# Nanobody design against a Xanthomonadaceae transcriptional regulator

Target, a transcriptional regulator from Xanthomonadaceae (possibly one domain): MVLTIGINMVFTIPMNPVEHAIEILGSAAALARACHQKPQAITRWRRSGRVPAHHAAAIESATGGTVSRHALRPDVFGAASDTQEVA

Starting nanobody, numbered sequentially along the chain: QVQLVESGGGLVQAGGSLRLSCAASGSTSSIDNMGWYRQAPGKERELVAAIRWSDGSTYYADSVKGRFTISRDNAKNTVYLQMNSLKPEDTAVYYCAAEDDDGDNIYWGQGTQVTVSS

Modelled complex:
Amino acid sequence: MVLTIGINMVFTIPMNPVEHAIEILGSAAALARACHQKPQAITRWRRSGRVPAHHAAAIESATGGTVSRHALRPDVFGAASDTQEVA
Amino acid sequence: QVQLVESGGGLVQAGGSLRLSCAASGSTSSIDNMGWYRQAPGKERELVAAIRWSDGSTYYADSVKGRFTISRDNAKNTVYLQMNSLKPEDTAVYYCAAEDDDGDNIYWGQGTQVTVSS
């Protein structure tokens, strides 16, 4: 996602991957269950836009790969391949 | 603030076993998870196994399920990775990592080489 200005385009702020996962799973509670976490942890993750790296694989699996570990923790797993960024 | 010291890597023949250790010291009270990642040359970093400190629940990558077992010694702030039935594709540098509850901080060990010869 890129920030784009011009021709009546609105700023496109990247949906944080936590919100994307919640959208796919249907609720914050569903995300909490997938990670074996209490709902309070999800509230913190929504606010930060970050999950602990050790939950990234579970979230990727629960979303059928739509929210990848690379989207959730690029600092740990590397950037998502569709951005064509390397190292 | 958190220091991680790995040990137990080495060279082993396929089908063999190794046991990795990772001892954590320093400001460890906020750490909720410890585990191992691995990275081979030209490959992406992979989470291999992890154990949550609060409830002992475990995670394993599909590629290692049934062969690797993660465990912990709470008294020593140490986690262990028992690696059995090793394959050449398990060859990598294995990094111990410790992460707090919210993922705000992740701490890494220096890495230990595991080489599995065919």

All structures and binding effects here are predicted by computation, not measured in a laboratory.

## CDR3 and its neighboring loops

Trial 1: What does Y59F + G103T do to the starting baseline?

Prediction: The variant is less likely to bind, by the model. Binder Tyr59 in CDR2 originally rests against target Ala57, while Gly103 in CDR3 grazes target Arg50, Pro52 and Arg73. The variant cannot be placed reliably, so neither replacement can be singled out.

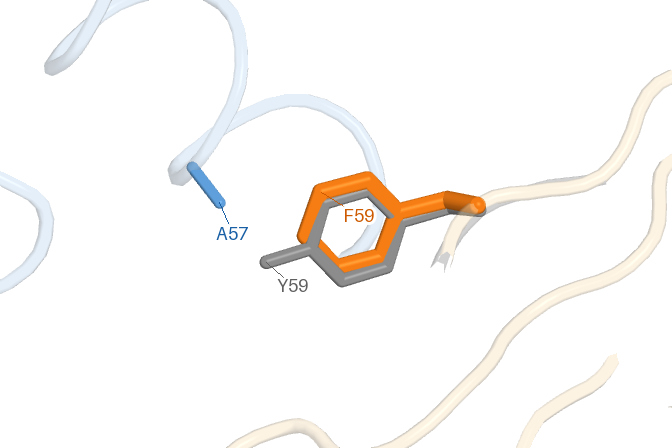
Y59F near target Ala57, overlaid on the baseline pose, with old side chains gray, new ones orange and target residues blue. Only one of the repeated predictions is pictured each time, with dashes for its possible hydrogen bonds; some don't hold up in repeat predictions, and the text doesn't count them.

Trial 2: How does G103L + I106T fare?

Prediction: A weaker binder is expected. Besides enlarging binder position 103, the pair shrinks CDR3's Ile106, which lightly touches target Ala53, Arg73 and Val76. No dependable binding geometry emerges.

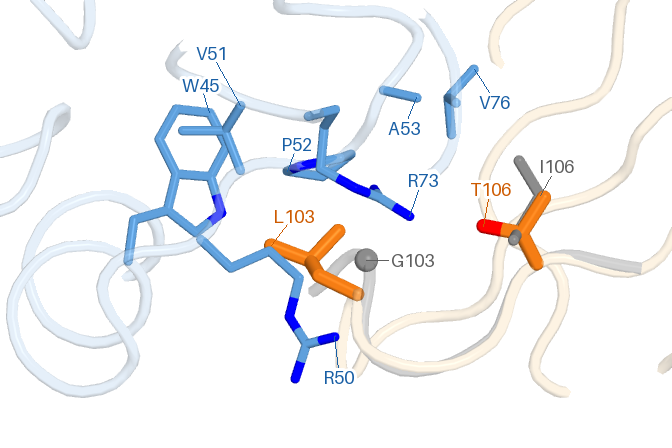
G103L + I106T overlaid on the baseline pose, near target Arg50, Pro52, Ala53, Arg73 and Val76.

Trial 3: What about G103L alone?

Prediction: By the model, it is less likely to bind, and its placement is uncertain. This loop arrangement may lack room for leucine or depend on glycine's flexibility.

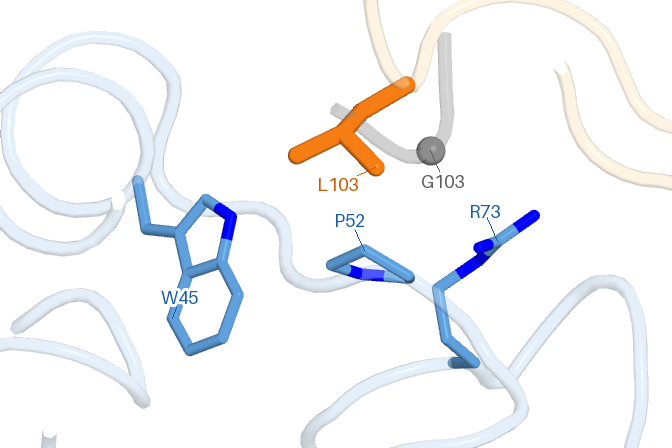
G103L overlaid on the baseline pose, near target Trp45, Pro52 and Arg73.

Trial 4: What follows from D32Q + N33T in CDR1?

Prediction: The variant is expected to bind more weakly. Binder Asp32 has no stable partner, whereas Asn33 lies against target His54 and hydrogen-bonds to it. Disturbing that bond could matter, but the new contacts are unresolved.

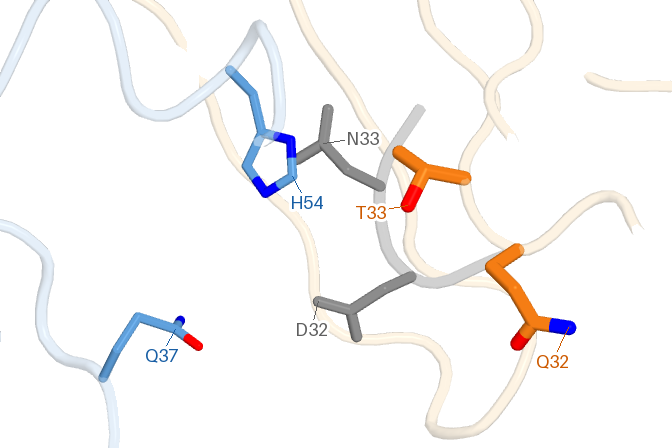
D32Q + N33T with target Gln37 and His54.

Trial 5: How does D101K + N105P affect CDR3?

Prediction: Binding is less likely, by the model, and no reliable complex forms. Binder Asp101 has a salt bridge with target Arg44, which lysine might repel. Asn105 makes no lasting contact, though proline there could reshape the loop.

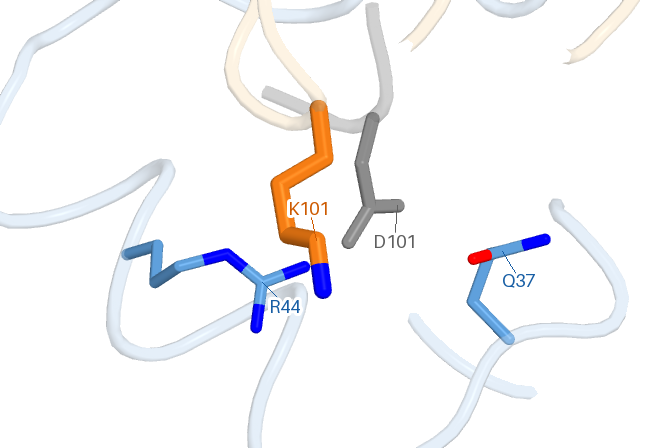
D101K with target Gln37 and Arg44.

## Around the target's arginines and histidines

Trial 6: What happens with Y59A + D101N?

Prediction: The variant is about as likely to bind, by the model, and the baseline stays. Binder Ala59 only brushes target His54, replacing tyrosine's contact with Ala57. Binder Asn101 loses the salt bridge to target Arg44, while binder Asp102 settles against target Trp45. Neither original contact appears essential here.

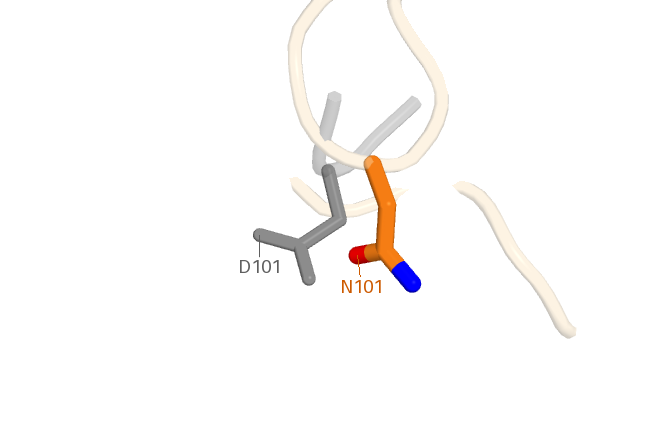
D101N, with the old binder overlaid on the new pose and no target residue close enough to draw.

Trial 7: What is the effect of N33H + E99K?

Prediction: This is expected to be a weaker binder. Binder Glu99 in CDR3 sits against target Pro52 and Ala53, hydrogen-bonds to Ala53 and His54, and pairs with Arg73. Charge reversal plausibly disrupts this network, but binder Asn33 changes too, and the resulting pose is unreliable.

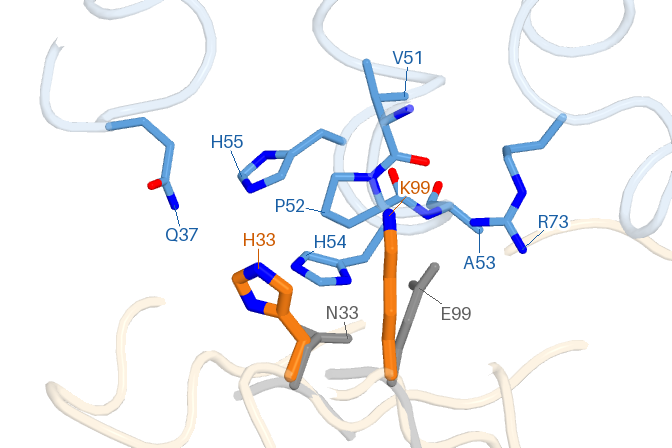
N33H + E99K overlaid on the baseline pose, near target Pro52, Ala53, His54 and Arg73.

Trial 8: How does R52K + D104A compare?

Prediction: Expected binding strength is essentially unchanged, so the baseline stays. In CDR2, binder Arg52 skims target Cys35, His36, Gln37 and His55, whereas Lys52 hydrogen-bonds to Gln37. That gain may offset the salt bridges lost from binder Asp104 to target Arg50 and from binder Asp102 to target Arg44.

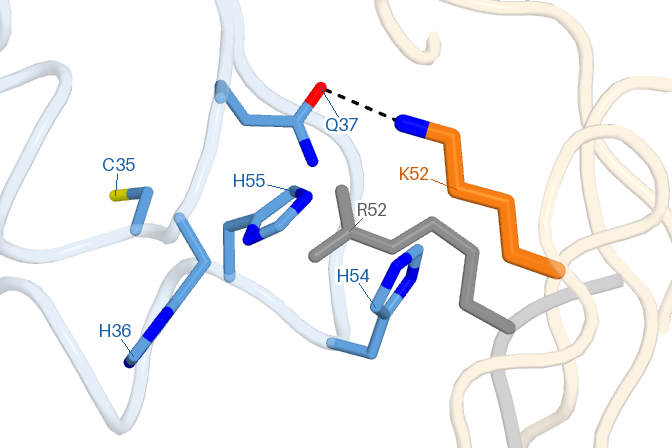
R52K with target Cys35, His36, Gln37, His54 and His55.

Trial 9: What does E99D + G103E do?

Prediction: The model rates this variant less likely to bind and cannot position it with certainty. Binder Asp99 keeps the charge but may be too short for glutamate's hydrogen bonds, while Glu103 adds bulk and charge to an already acidic loop.

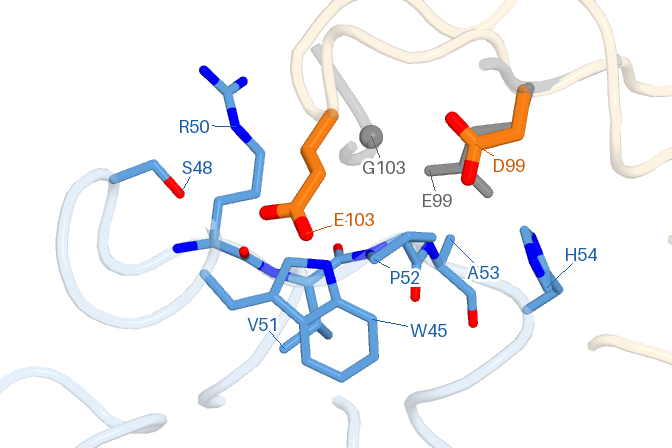
E99D + G103E overlaid on the baseline pose, near target Arg50, Pro52, Ala53 and His54.

Trial 10: And G103I?

Prediction: Weaker binding is expected, with no trustworthy pose. Like leucine, isoleucine may be hard to accommodate beside target Pro52 and Arg73 in this baseline.

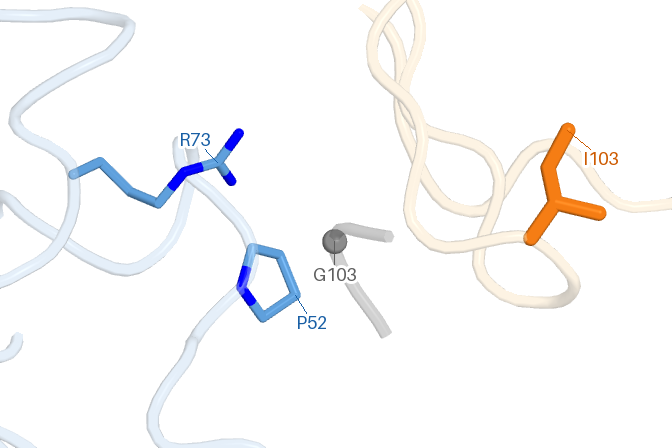
G103I overlaid on the baseline pose, near target Pro52 and Arg73.

## CDR2 and CDR3

Trial 11: What comes of R52E + D101Y?

Prediction: The variant is expected to be a far stronger binder and becomes the baseline. Where arginine only skimmed the surface, binder Glu52 hydrogen-bonds to target Gln37, His54 and His55, which can all donate hydrogen bonds to a carboxylate. Binder Tyr101 trades the salt bridge with target Arg44 for a hydrogen bond and close packing, as suits an aromatic ring beside arginine. Binder Tyr59 also shifts from target Ala57 to His54 and His55. Neither replacement is tested alone, so they share the credit.

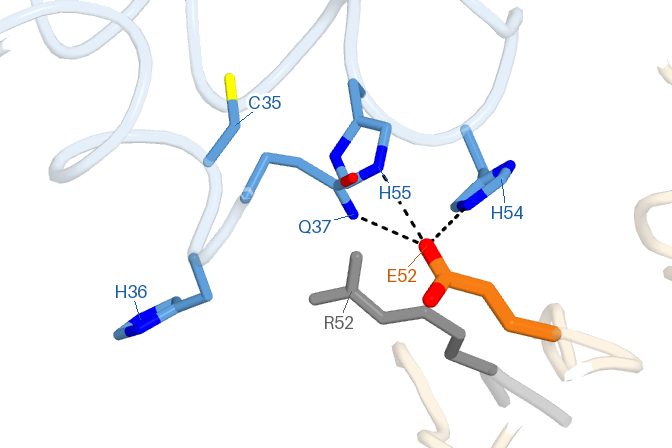
R52E with target Cys35, His36, Gln37, His54 and His55.

Trial 12: How does A50Y + Y101K fare?

Prediction: It is less likely to bind, by the model. Binder Lys101 puts a positive charge where tyrosine lay against target Arg44, probably causing repulsion. In CDR2, Tyr50 touches target His54 as alanine did, but binder Tyr59 loses both target histidines. New contacts from binder Asp102 to target Trp45 apparently do not compensate.

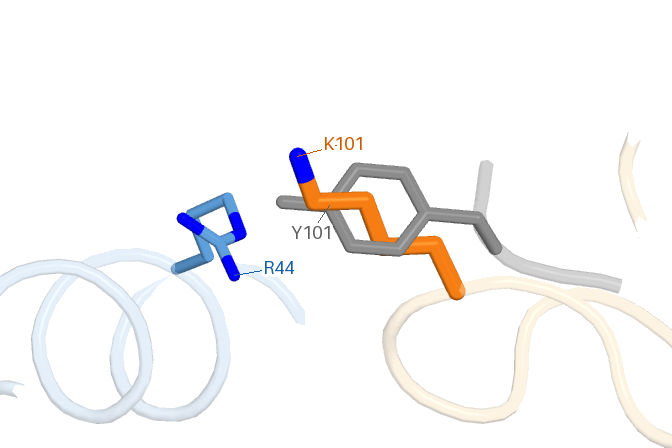
Y101K with target Arg44.

Trial 13: What does G103L do in this baseline?

Prediction: A stronger binder is expected, and the replacement is carried forward. Binder Gly103 has no consistent contact here, while leucine nestles against target Arg50, Val51 and Pro52 and its backbone hydrogen-bonds to Arg50. Binder Asp32 gains a salt bridge with target Arg44. The same replacement loses in trial 3, suggesting that R52E + D101Y shifts the interface enough for leucine to reach this partly nonpolar patch.

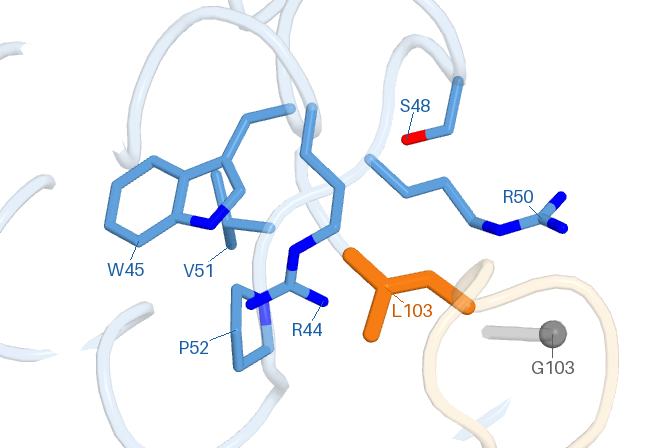
G103L with target Arg44, Trp45, Arg50, Val51 and Pro52.

## CDR1 and its neighboring loops

Trial 14: What is the effect of D32Y + Y59F?

Prediction: The pair is expected to weaken binding. Binder Tyr32 touches target Pro52 but gives up the Arg44 salt bridge. Binder Phe59 still lies against target His54 and His55 but lacks the hydroxyl that bonded to Gln37. Either polar loss could be responsible.

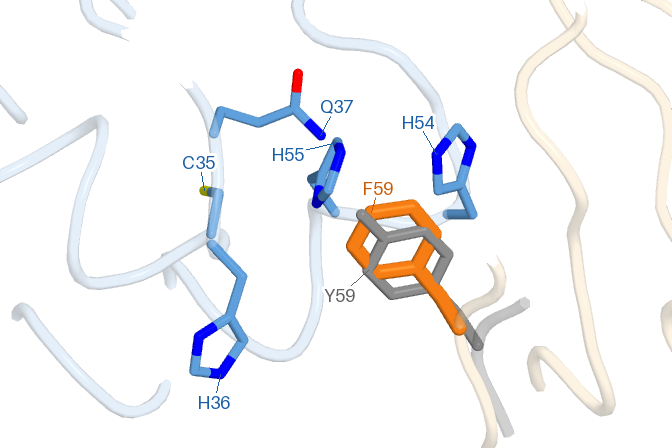
Y59F with target Gln37, His54 and His55.

Trial 15: What happens with N33L + D102Y?

Prediction: By the model, binding is far less likely. Binder Leu33 touches target His54 as asparagine did, and Tyr102 finds no partner where aspartate grazed target Ser48. Elsewhere, binder Glu52 loses its bond to target Gln37, and framework Tyr37 and Arg45 lose contact with target Ala53 and Val76, respectively. This suggests a shifted interface, though the local contacts do not explain so large a drop.

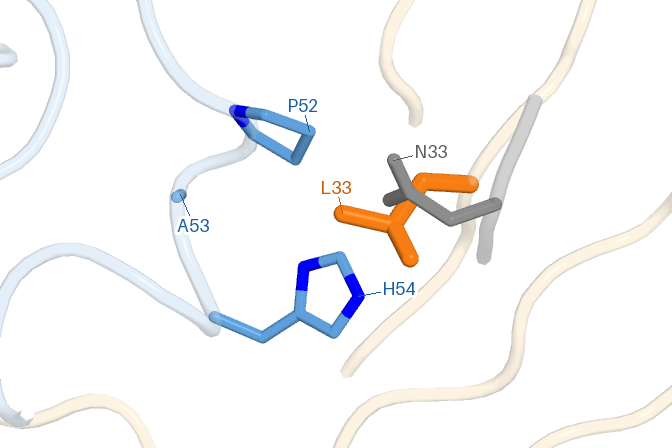
N33L with target Pro52, Ala53 and His54.

Trial 16: How does N33S + S57K compare?

Prediction: The variant is expected to be a stronger binder and becomes the baseline. Binder Ser33 retreats to a faint contact with target His54. In CDR2, Lys57 hydrogen-bonds to the backbone of target His36, where serine had no partner. Lysine's reach may help, as may reduced crowding near His54, but the pair does not separate these effects.

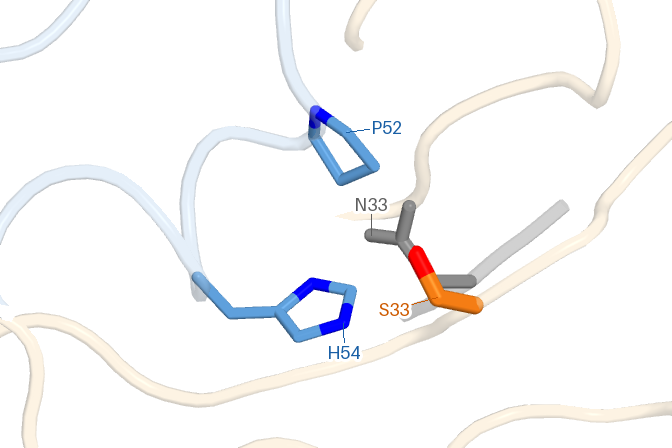
N33S with target Pro52 and His54.

## The whole interface

The best design carries N33S + R52E + S57K + D101Y + G103L. It has a confidently modelled interface and is expected to be a far stronger binder than the start.

Final sequence: QVQLVESGGGLVQAGGSLRLSCAASGSTSSIDSMGWYRQAPGKERELVAAIEWSDGKTYYADSVKGRFTISRDNAKNTVYLQMNSLKPEDTAVYYCAAEDYDLDNIYWGQGTQVTVSS

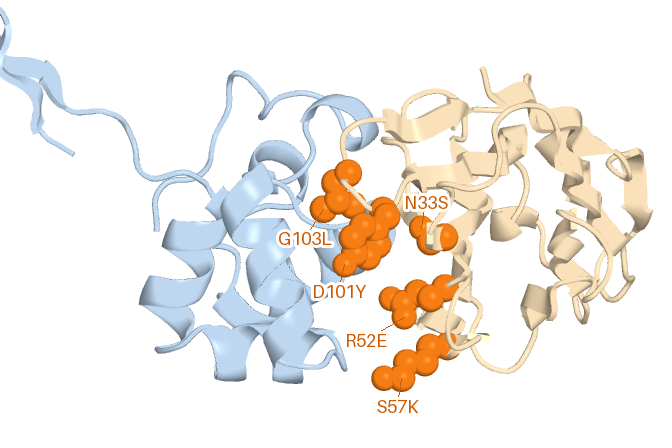
The final complex, with the target pale blue, the binder pale orange and side chains that differ from the start as orange spheres.

The predictions favor hydrogen-bonding partners for target His36, Gln37, His54 and His55: glutamate at binder position 52, tyrosine at 59 and lysine at 57, with small residues at 33 and 50. They also favor tyrosine at binder position 101 against target Arg44 and, once Glu52 and Tyr101 are present, leucine at 103 against target Arg50, Val51 and Pro52.

Acidic side chains complement the target's arginines in the final model: binder Asp32 pairs with Arg44, Glu99 with Arg73, Asp102 with Arg47 and Asp104 with Arg50. Framework Tyr37, Leu47 and Trp108 supply bulky surfaces against target His54, Val76 and Phe77.

The predictions disfavor enlarging binder position 103 in the starting design. On the less certain evidence of paired replacements, they also argue against lysine at 99 or 101, shortening Glu99, swapping Asp32 or Asp102 for tyrosine, swapping Tyr59 for phenylalanine, and adding bulk at 33 or 50.